User: What are the target and the starting design, and how do they sit together?

Expert: The target is a glycosyl transferase from Actinomycetes, possibly a single domain of it, and the binder is a 119-residue nanobody. All structures and binding effects here are computed, not measured.

User: These are the sequences, numbered sequentially rather than by an antibody scheme.

Target: MATDSVVNVCFHGVGTPQRELEPGEDVYWVDVDRFRRILDEVATWPSVRISFDDGNASDVEIGLPELAERGLTADFFVVAGRLDKPGSLGVDHVHELRDRGMEIGTHGMWHRSWRGLDEAESHDELVAARDRLTEVVGHVVDSAALPLGQYDRTVLGALRRNGYRRVYSSDRRTARRGSWLQPRYSVRRHDTAEGLRAEILSAPPLTRRVRATAVGVVKRWR

Starting nanobody: QVQLQESGGGLVQAGGSLRLSCAASGITISRLIQAWYRQTPGKQRERIAIIFGGGITSYVDSVKGRFTISRDDAKNTMYLQMNSLIPEDTAVYYCNLLKRHRDGAEEFWGRGTQVTVSS

Predicted starting complex, target first:
């Protein structure tokens, strides 16, 4: 039976950062050996999607070769305002990801929360960033990942009105394959392949399932 | 129809070696993910070695340095070379193919071959 579920696993940075990190960002950077072990584990999962946020230089320097060696593809959610800056992907790197069969999505313009934006800020994050990435990629970019994992009803409404086909969050739970909003498990510095398998593929305790569902409901209606 | 046939199992003394083969038909194994699993009675089946489409290999700690997974694309066959065998390696060994799609996989299994390591 084909599953109606998919697990979205999200990385941010791998190895040593080549730019100054934002406060708290270091939690989402994993060393290369741990990244490889986690890839080895998730590569065997029956329904998995892999994504990378932020458009870090490690995406092309480490992520792409390791994915290619394993026969994997992934989605890369790029912060348009970081293109060609030190430590981040350049336009030529985005072309390389595309040419190797990877999907490119938007992570906005400035890596800022999309909650509470005024009209000009919202246009910049949801329209201008998408247009810039579409021009770079050479076809429509129609998927987005929410910066900082933050959203509310206003953010989701704006994304729907702008015609985004799929939106990714960081609400640690399994996704329904056909859902417009796709929760993801963000990999953290000290996660292990074994720990992720236990958390994600084993049935979670009832209290954790109820909490995860309730948090998602609160975020969607707030 | 995809079929996987293991061979090369049997009885061997501790310290000895065996080479398992897994011949595939109905599918080309090049660029697919290939693995060996083993299972002892009363325990869960365990993946012990994996080779990815690009040739990268990975092993569980209990066999690292003793076992080597490989493949021969021309013969459409994968192998497990098992050296320095110990009684704890006694198990049924299964070959496995995994054909990955964008967000899913097709999985194929062999019927298994018994390996028995005597002390």
């Amino acid at each position: 039976m084909a599953t109606d579920s998919v697990v979205n696993v999200c990385f941010h940075g791998v190895g040593t950062p080549q730019r100054e990190l934002e406060p708290g960002e270091d939690v989402y950077w994993v060393d290369v050996d741990r990244f490889r072990r986690i890839l080895d584990e998730v590569a065997t999962w029956p329904s998995v999607r892999i994504s990378f946020d932020d458009g870090n230089a490690s995406d092309v320097e480490i992520g792409l070769p390791e994915l290619a060696e394993r026969g994997l593809t992934a989605d890369f959610f790029v912060v348009a305002g970081r293109l060609d800056k030190p430590g981040s992907l350049g336009v030529d790197h985005v072309h390389e990801l595309r040419d190797r069969g990877m999907e490119i999505g938007t992570h906005g313009m400035w890596h800022r929360s999309w909650r509470g934006l005024d009209e000009a800020e919202s246009h910049d994050e949801l329209v201008a960033a998408r247009d810039r990435l579409t021009e770079v990629v050479g076809h429509v970019v129609d998927s987005a990942a929410l910066p900082l994992g933050q959203y509310d009803r206003t953010v989701l409404g704006a994304l729907r009105r702008n015609g985004y086909r799929r939106v990714y969050s960081s609400d640690r739970r399994t996704a329904r394959r056909g859902s417009w909003l796709q929760p993801r498990y963000s990999v953290r510095r000290h996660d292990t392949a074994e720990g992720l398998r236990a958390e994600i593929l084993s049935a979670p305790p009832l209290t954790r399932r109820v909490r995860a569902t309730a948090v998602g409901v609160v975020k969607r209606w707030r | 129809q995809v079929q996987l046939q293991e061979s090369g199992g049997g009885l061997v003394q501790a310290g000895g070696s065996l080479r398992l083969s897994c011949a595939a038909s109905g599918i080309t194994i090049s660029r697919l993910i290939q693995a060996w699993y083993r299972q002892t009675p009363g325990k869960q089946r365990e993946r012990i070695a994996i080779i990815f489409g690009g040739g990268i290999t990975s092993y569980v700690d209990s066999v690292k340095g003793r076992f080597t997974i490989s493949r021969d694309d021309a013969k459409n066959t994968m192998y497990l070379q098992m050296n320095s065998l110990i009684p704890e390696d006694t198990a049924v060994y299964y070959c496995n193919l995994l054909k990955r799609h964008r967000d899913g996989a097709e999985e194929f299994w062999g019927r298994g071959t018994q390996v028995t390591v005597s002390s």

Which residues meet?

Expert: In the nanobody's CDR2 loop, Phe52, Gly54 and Ile56 face helical target residues Asp40, Ala43, Glu69 and Arg70. Framework Arg47 forms a salt bridge with target Glu41 and joins Ile50 and Leu98 against target Thr44. In CDR3, Arg100, Asp103 and Ala105 reach the target's stretch from Ala43 to Arg49, and Asp103 also meets target Arg177.

User: What does p.Gly54Asn + p.Ser58Glu do in CDR2?

Expert: Gly54 makes a backbone-to-backbone hydrogen bond with target Glu69, while Ser58 grazes target Asp40. The mutant is much less likely to bind, by the model, and has no reliable placement. Glutamate might be repelled by Asp40, but either mutation could be responsible.

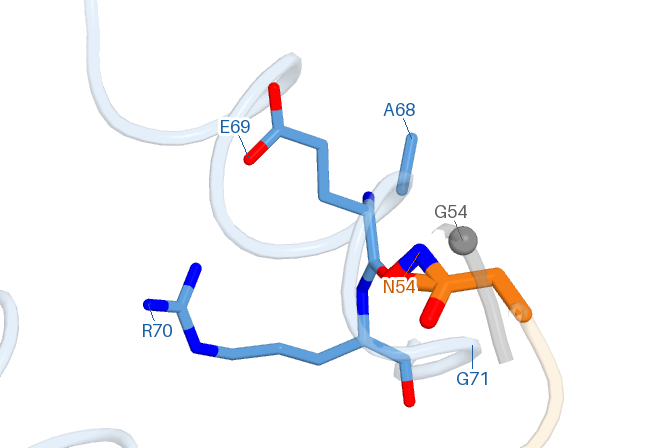
The p.Gly54Asn site near target Glu69 and Arg70, with the old side chain gray, the new one orange and target residues blue. Dashes in these pictures mark polar contacts in a single prediction; only those that persist from model to model count as bonds in the text.

User: And p.Ser58Tyr alone?

Expert: This replaces the same lightly touching serine beside target Asp40. It is predicted to be severely damaging. No dependable pose emerges, so a lack of room for the ring is only a guess.

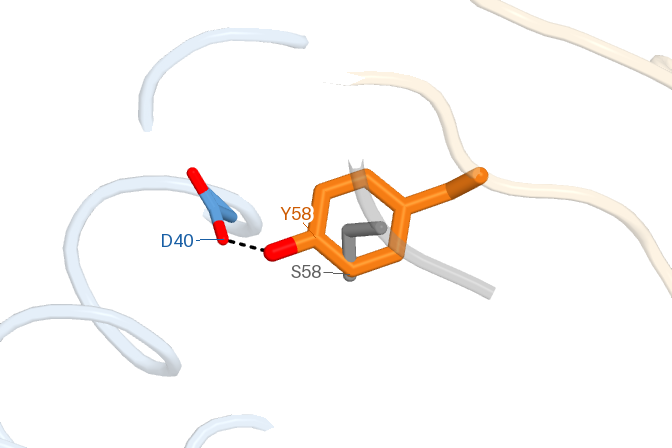
The p.Ser58Tyr site with target Asp40.

User: What about p.Asp103Glu in CDR3?

Expert: Asp103 has a salt bridge to target Arg49 and a backbone hydrogen bond to target Arg177. Predicted affinity is essentially unchanged, so the starting design remains the current lead. Glutamate keeps both interactions, rests against Arg49 and adds a salt bridge to target Arg166. Either acid seems to suit this basic patch.

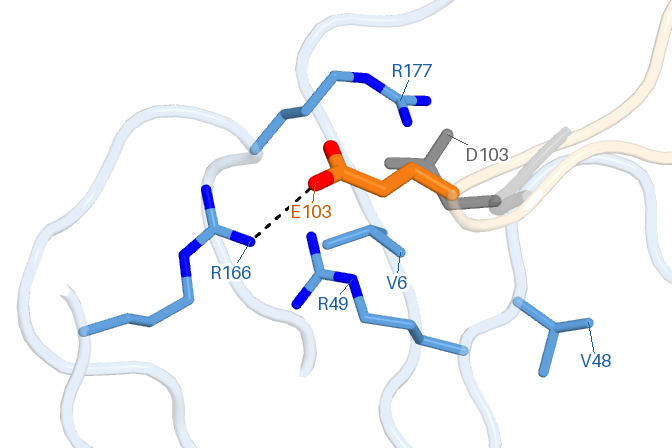
The p.Asp103Glu site among target Arg49, Arg166 and Arg177.

User: How does p.Gly54Ser fare?

Expert: Glycine offers only its backbone to target Glu69. The mutant outperforms the start by a wide margin in silico and becomes the current lead. Serine hydrogen-bonds to the Glu69 backbone and nestles against that residue, while binder Ser58 settles against target Asp40. A small polar side chain probably adds grip without crowding the helix.

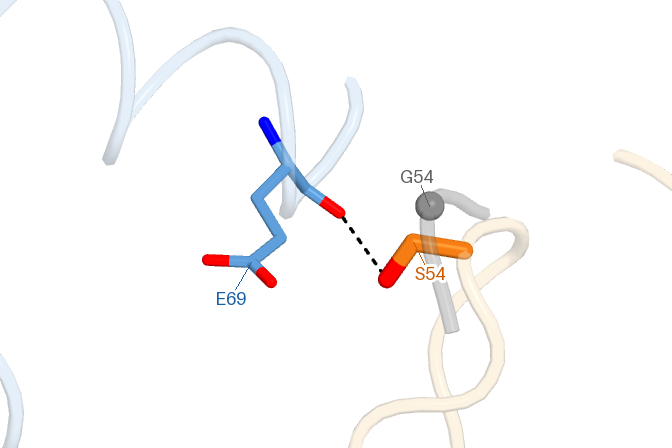
The p.Gly54Ser site with target Glu69.

User: With Ser54 in place, what happens with p.Phe52Tyr?

Expert: The CDR2 phenylalanine lies against target Asp40, Ala43 and Arg70. The modelled interface deteriorates sharply. Tyrosine gains a hydrogen bond to Asp40 and still touches Arg70, but leaves Ala43, and binder Ser58 loses its packing on Asp40. Accommodating the hydroxyl may pull the ring out of its nonpolar seat.

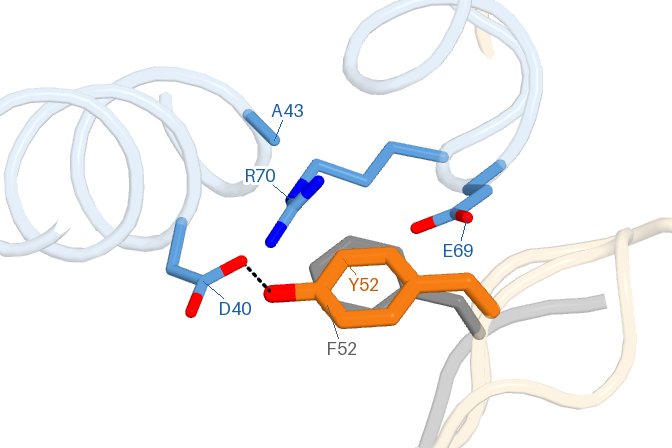
The p.Phe52Tyr site with target Asp40, Ala43 and Arg70.

User: What does p.Ser54Arg do?

Expert: Ser54 touches target Glu69 and bonds to its backbone. Predicted affinity is lower than the current lead's. Arginine only skims target Ala68, Glu69 and Gly71, forming no salt bridge. Binder Ile33 and Ser58 also lose their packing on target Ala43 and Asp40, respectively. The long side chain apparently cannot reproduce serine's close fit.

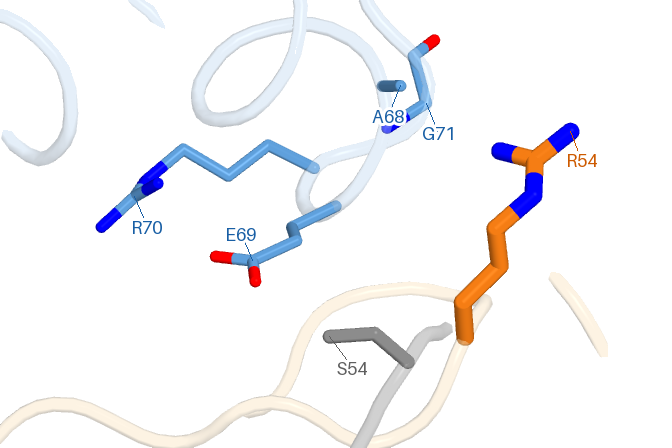
The p.Ser54Arg site beside target Ala68, Glu69 and Gly71.

User: How about p.Ile56Val + p.Ala105Phe?

Expert: Ile56 in CDR2 rests on target Glu69 and Arg70, and Ala105 in CDR3 touches target Pro46 and shares a backbone hydrogen bond with it. This pair underperforms in silico. Valine keeps only Glu69, while phenylalanine lies on target Trp45 and Pro46 without the hydrogen bond. Binder Asp61 gains a salt bridge to target Arg37, but binder Asp103 loses its bridge to Arg49. The losses may outweigh the gains, though neither mutation can be blamed separately.

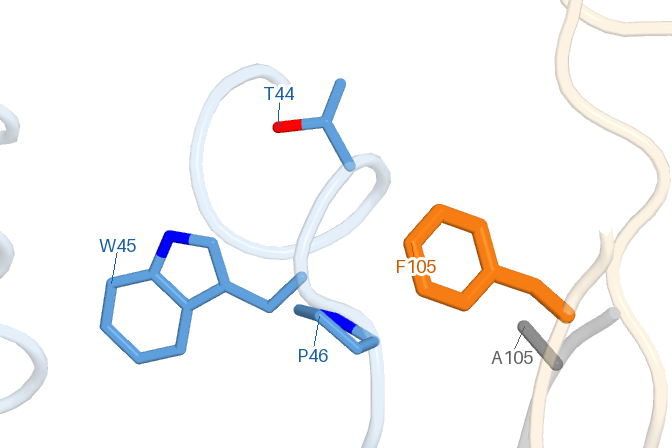
The p.Ala105Phe site with target Thr44, Trp45 and Pro46.

User: And p.Ile56Arg?

Expert: Here too the isoleucine being replaced leans on target Glu69 and Arg70. The mutation is predicted to be tolerated, with no real gain, and is not kept. Arginine preserves that packing and forms a salt bridge with target Asp40, but brings its positive charge near Arg70. Attraction and repulsion may roughly cancel.

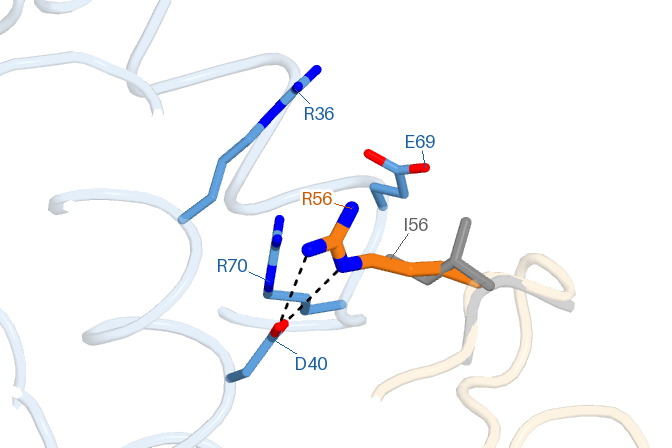
The p.Ile56Arg site with target Asp40, Glu69 and Arg70.

User: What does p.Arg100Met do in CDR3?

Expert: Arg100 hydrogen-bonds to the backbone of target Ala43 and Trp45. By the model, the mutant is far less likely to bind, and its position is uncertain. Methionine is long but has no side-chain donors for those carbonyls, which probably costs an anchor.

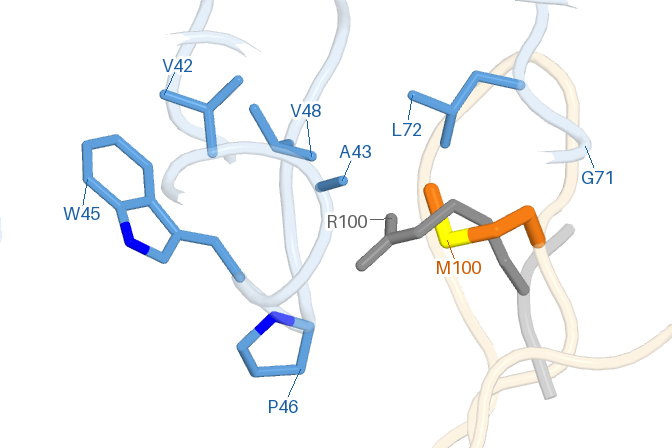
The p.Arg100Met site near target Ala43, Trp45 and Pro46.

User: And p.Arg100Asn?

Expert: The same bonds to target Ala43 and Trp45 are at stake. Predicted affinity is much lower, again without a trustworthy pose. Asparagine can donate hydrogen bonds but is short and uncharged. Together with methionine, it suggests that this position needs both reach and donors, perhaps with positive charge.

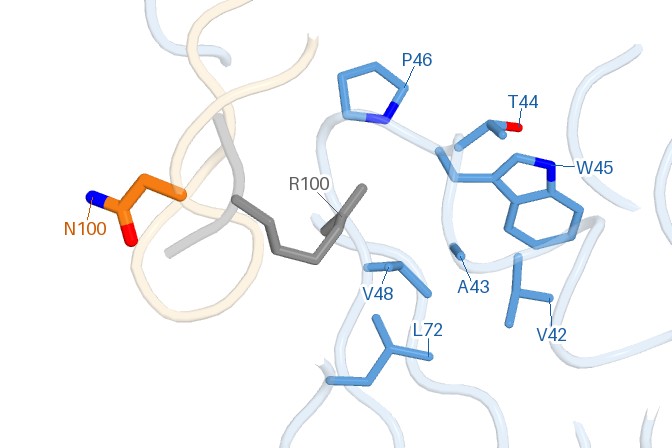
The p.Arg100Asn mutant laid onto the earlier pose, near target Ala43 and Trp45.

User: How does p.Leu98Ser compare?

Expert: Leu98, in CDR3, presses against target Thr44. The modelled interface deteriorates. Serine makes no lasting contact, and new hydrogen bonds from binder Arg47 and Asp103 to the backbones of target Asp40 and Val48, respectively, do not compensate. Leucine likely supplies useful nonpolar cover for the threonine.

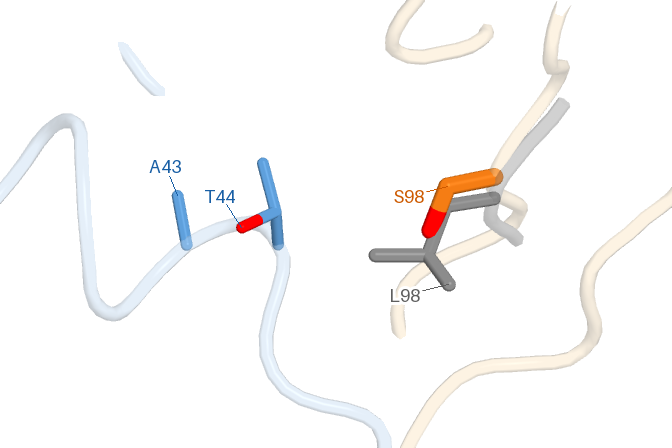
The p.Leu98Ser site with target Ala43 and Thr44.

User: What about p.Ile56Gln?

Expert: Isoleucine provides packing against target Glu69 and Arg70. The mutant underperforms badly in silico. Glutamine merely brushes target Asp40 and Arg70, and binder Ser58 slips off Asp40. Since arginine is tolerated here, polarity alone is an unlikely explanation. Keeping the packing seems to matter more.

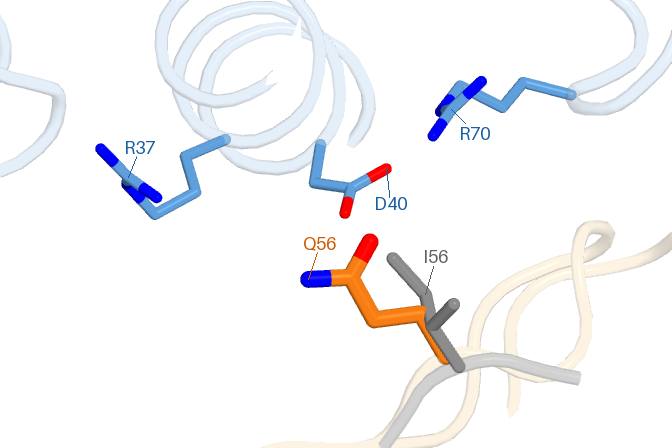
The p.Ile56Gln site with target Arg37, Asp40 and Arg70, the old binder laid onto the new pose.

User: What happens with p.Leu98Glu?

Expert: This again swaps the leucine covering target Thr44. The change is predicted to be highly damaging, and the model finds no convincing arrangement. Where serine only removes packing, glutamate may also bury an unpaired charge.

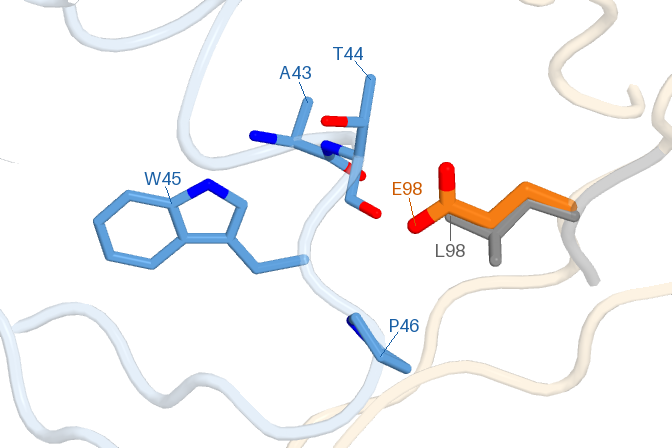
The p.Leu98Glu mutant laid onto the earlier pose, near target Ala43 and Thr44.

User: How does p.Asp103Glu + p.Gly104Leu fare?

Expert: In the current lead, Asp103 forms salt bridges with target Arg49 and Arg177, while Gly104 scarcely reaches target Pro46. Predicted affinity is much higher, and this mutant, retaining Ser54, becomes the current lead. Glu103 keeps both bridges, touches target Val6 and makes a backbone-to-backbone hydrogen bond with target Val48. Leu104 lies against target Ser47 and Arg177, plausibly filling space that glycine leaves empty. Glu103 alone is neutral in the starting design, which points toward leucine or cooperation between the two, but leucine is never tested alone.

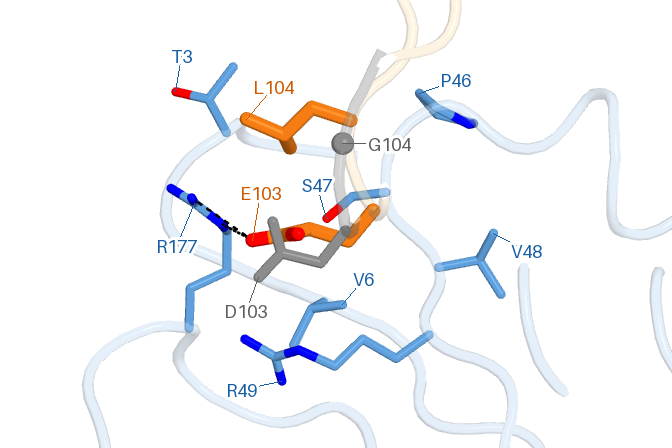
The p.Asp103Glu + p.Gly104Leu sites with target Val6, Ser47, Val48, Arg49 and Arg177.

User: What does p.Phe52Tyr do on this background?

Expert: Phe52 still sits against target Asp40, Ala43 and Arg70. The mutant is much less likely to bind than the current lead, by the model. Tyrosine again bonds to Asp40 and gives up Ala43, and binder Arg47 loses its salt bridge to target Glu41. The repeated pattern suggests that the hydroxyl disturbs how the ring sits.

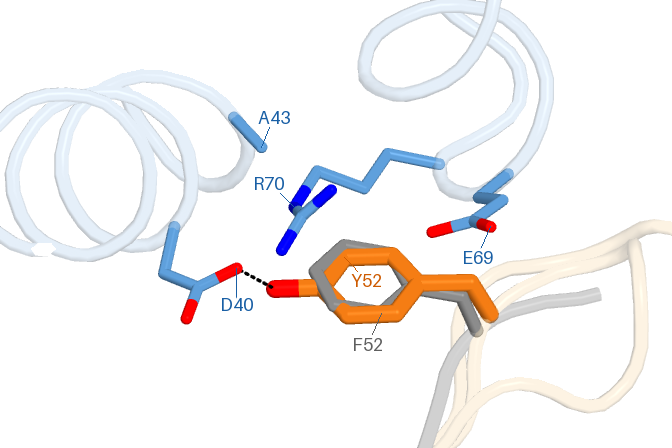
The p.Phe52Tyr site with target Asp40, Ala43, Glu69 and Arg70.

User: And p.Phe52Tyr + p.Ser58Asn?

Expert: Phe52 has those same partners, and Ser58 in the current lead hydrogen-bonds to target Asp40. The modelled interface deteriorates greatly. Tyrosine now touches target Asp40 and Thr44, while asparagine finds no steady partner. Binder Arg47 loses its salt bridge and packing, and Ser54 loses its bond to target Glu69. Tyrosine alone is already predicted to be damaging, so asparagine's share is unclear.

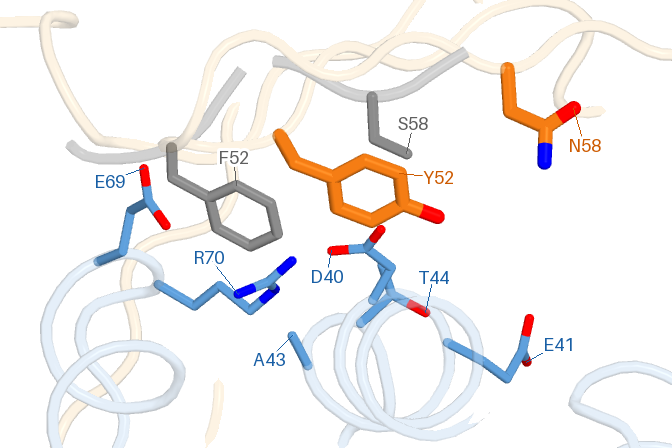
The p.Phe52Tyr + p.Ser58Asn sites with target Asp40, Ala43, Thr44 and Arg70.

User: Which design comes out best overall?

Expert: The one carrying p.Gly54Ser + p.Asp103Glu + p.Gly104Leu. It far outperforms the start in silico, and its interface is predicted with confidence, although real binding is unknown.

Final nanobody: QVQLQESGGGLVQAGGSLRLSCAASGITISRLIQAWYRQTPGKQRERIAIIFGSGITSYVDSVKGRFTISRDDAKNTMYLQMNSLIPEDTAVYYCNLLKRHRELAEEFWGRGTQVTVSS

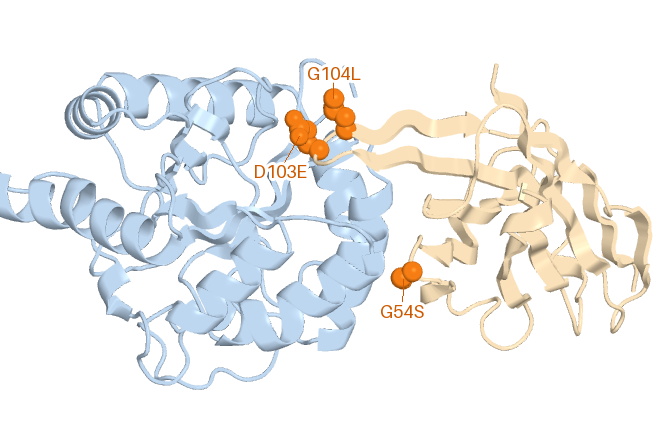
The whole final complex, with the target pale blue, the binder pale orange and side chains that differ from the start as orange spheres.

User: What does this target want from a binder?

Expert: Along the target's helices, the predictions favor phenylalanine at binder position 52 against Asp40, Ala43 and Arg70, a small hydrogen-bonding serine at 54 beside Glu69, and a side chain at 56 that maintains packing, as isoleucine and arginine do. Nonpolar Leu98 covers target Thr44, and Arg100 reaches the backbone of target Ala43 and Trp45. Binder Arg47 pairs with target Glu41, though it is never varied.

Near the target's strand, they favor an acid at 103 for Arg49 and Arg177, best as glutamate together with Leu104 against Ser47 and Arg177. Ala105 and Ser58 are safest retained.

They disfavor tyrosine at 52 or 58, arginine at 54, glutamine at 56, serine or glutamate at 98, and methionine or asparagine at 100. In these models, a new polar contact tends not to pay when existing packing is lost with it.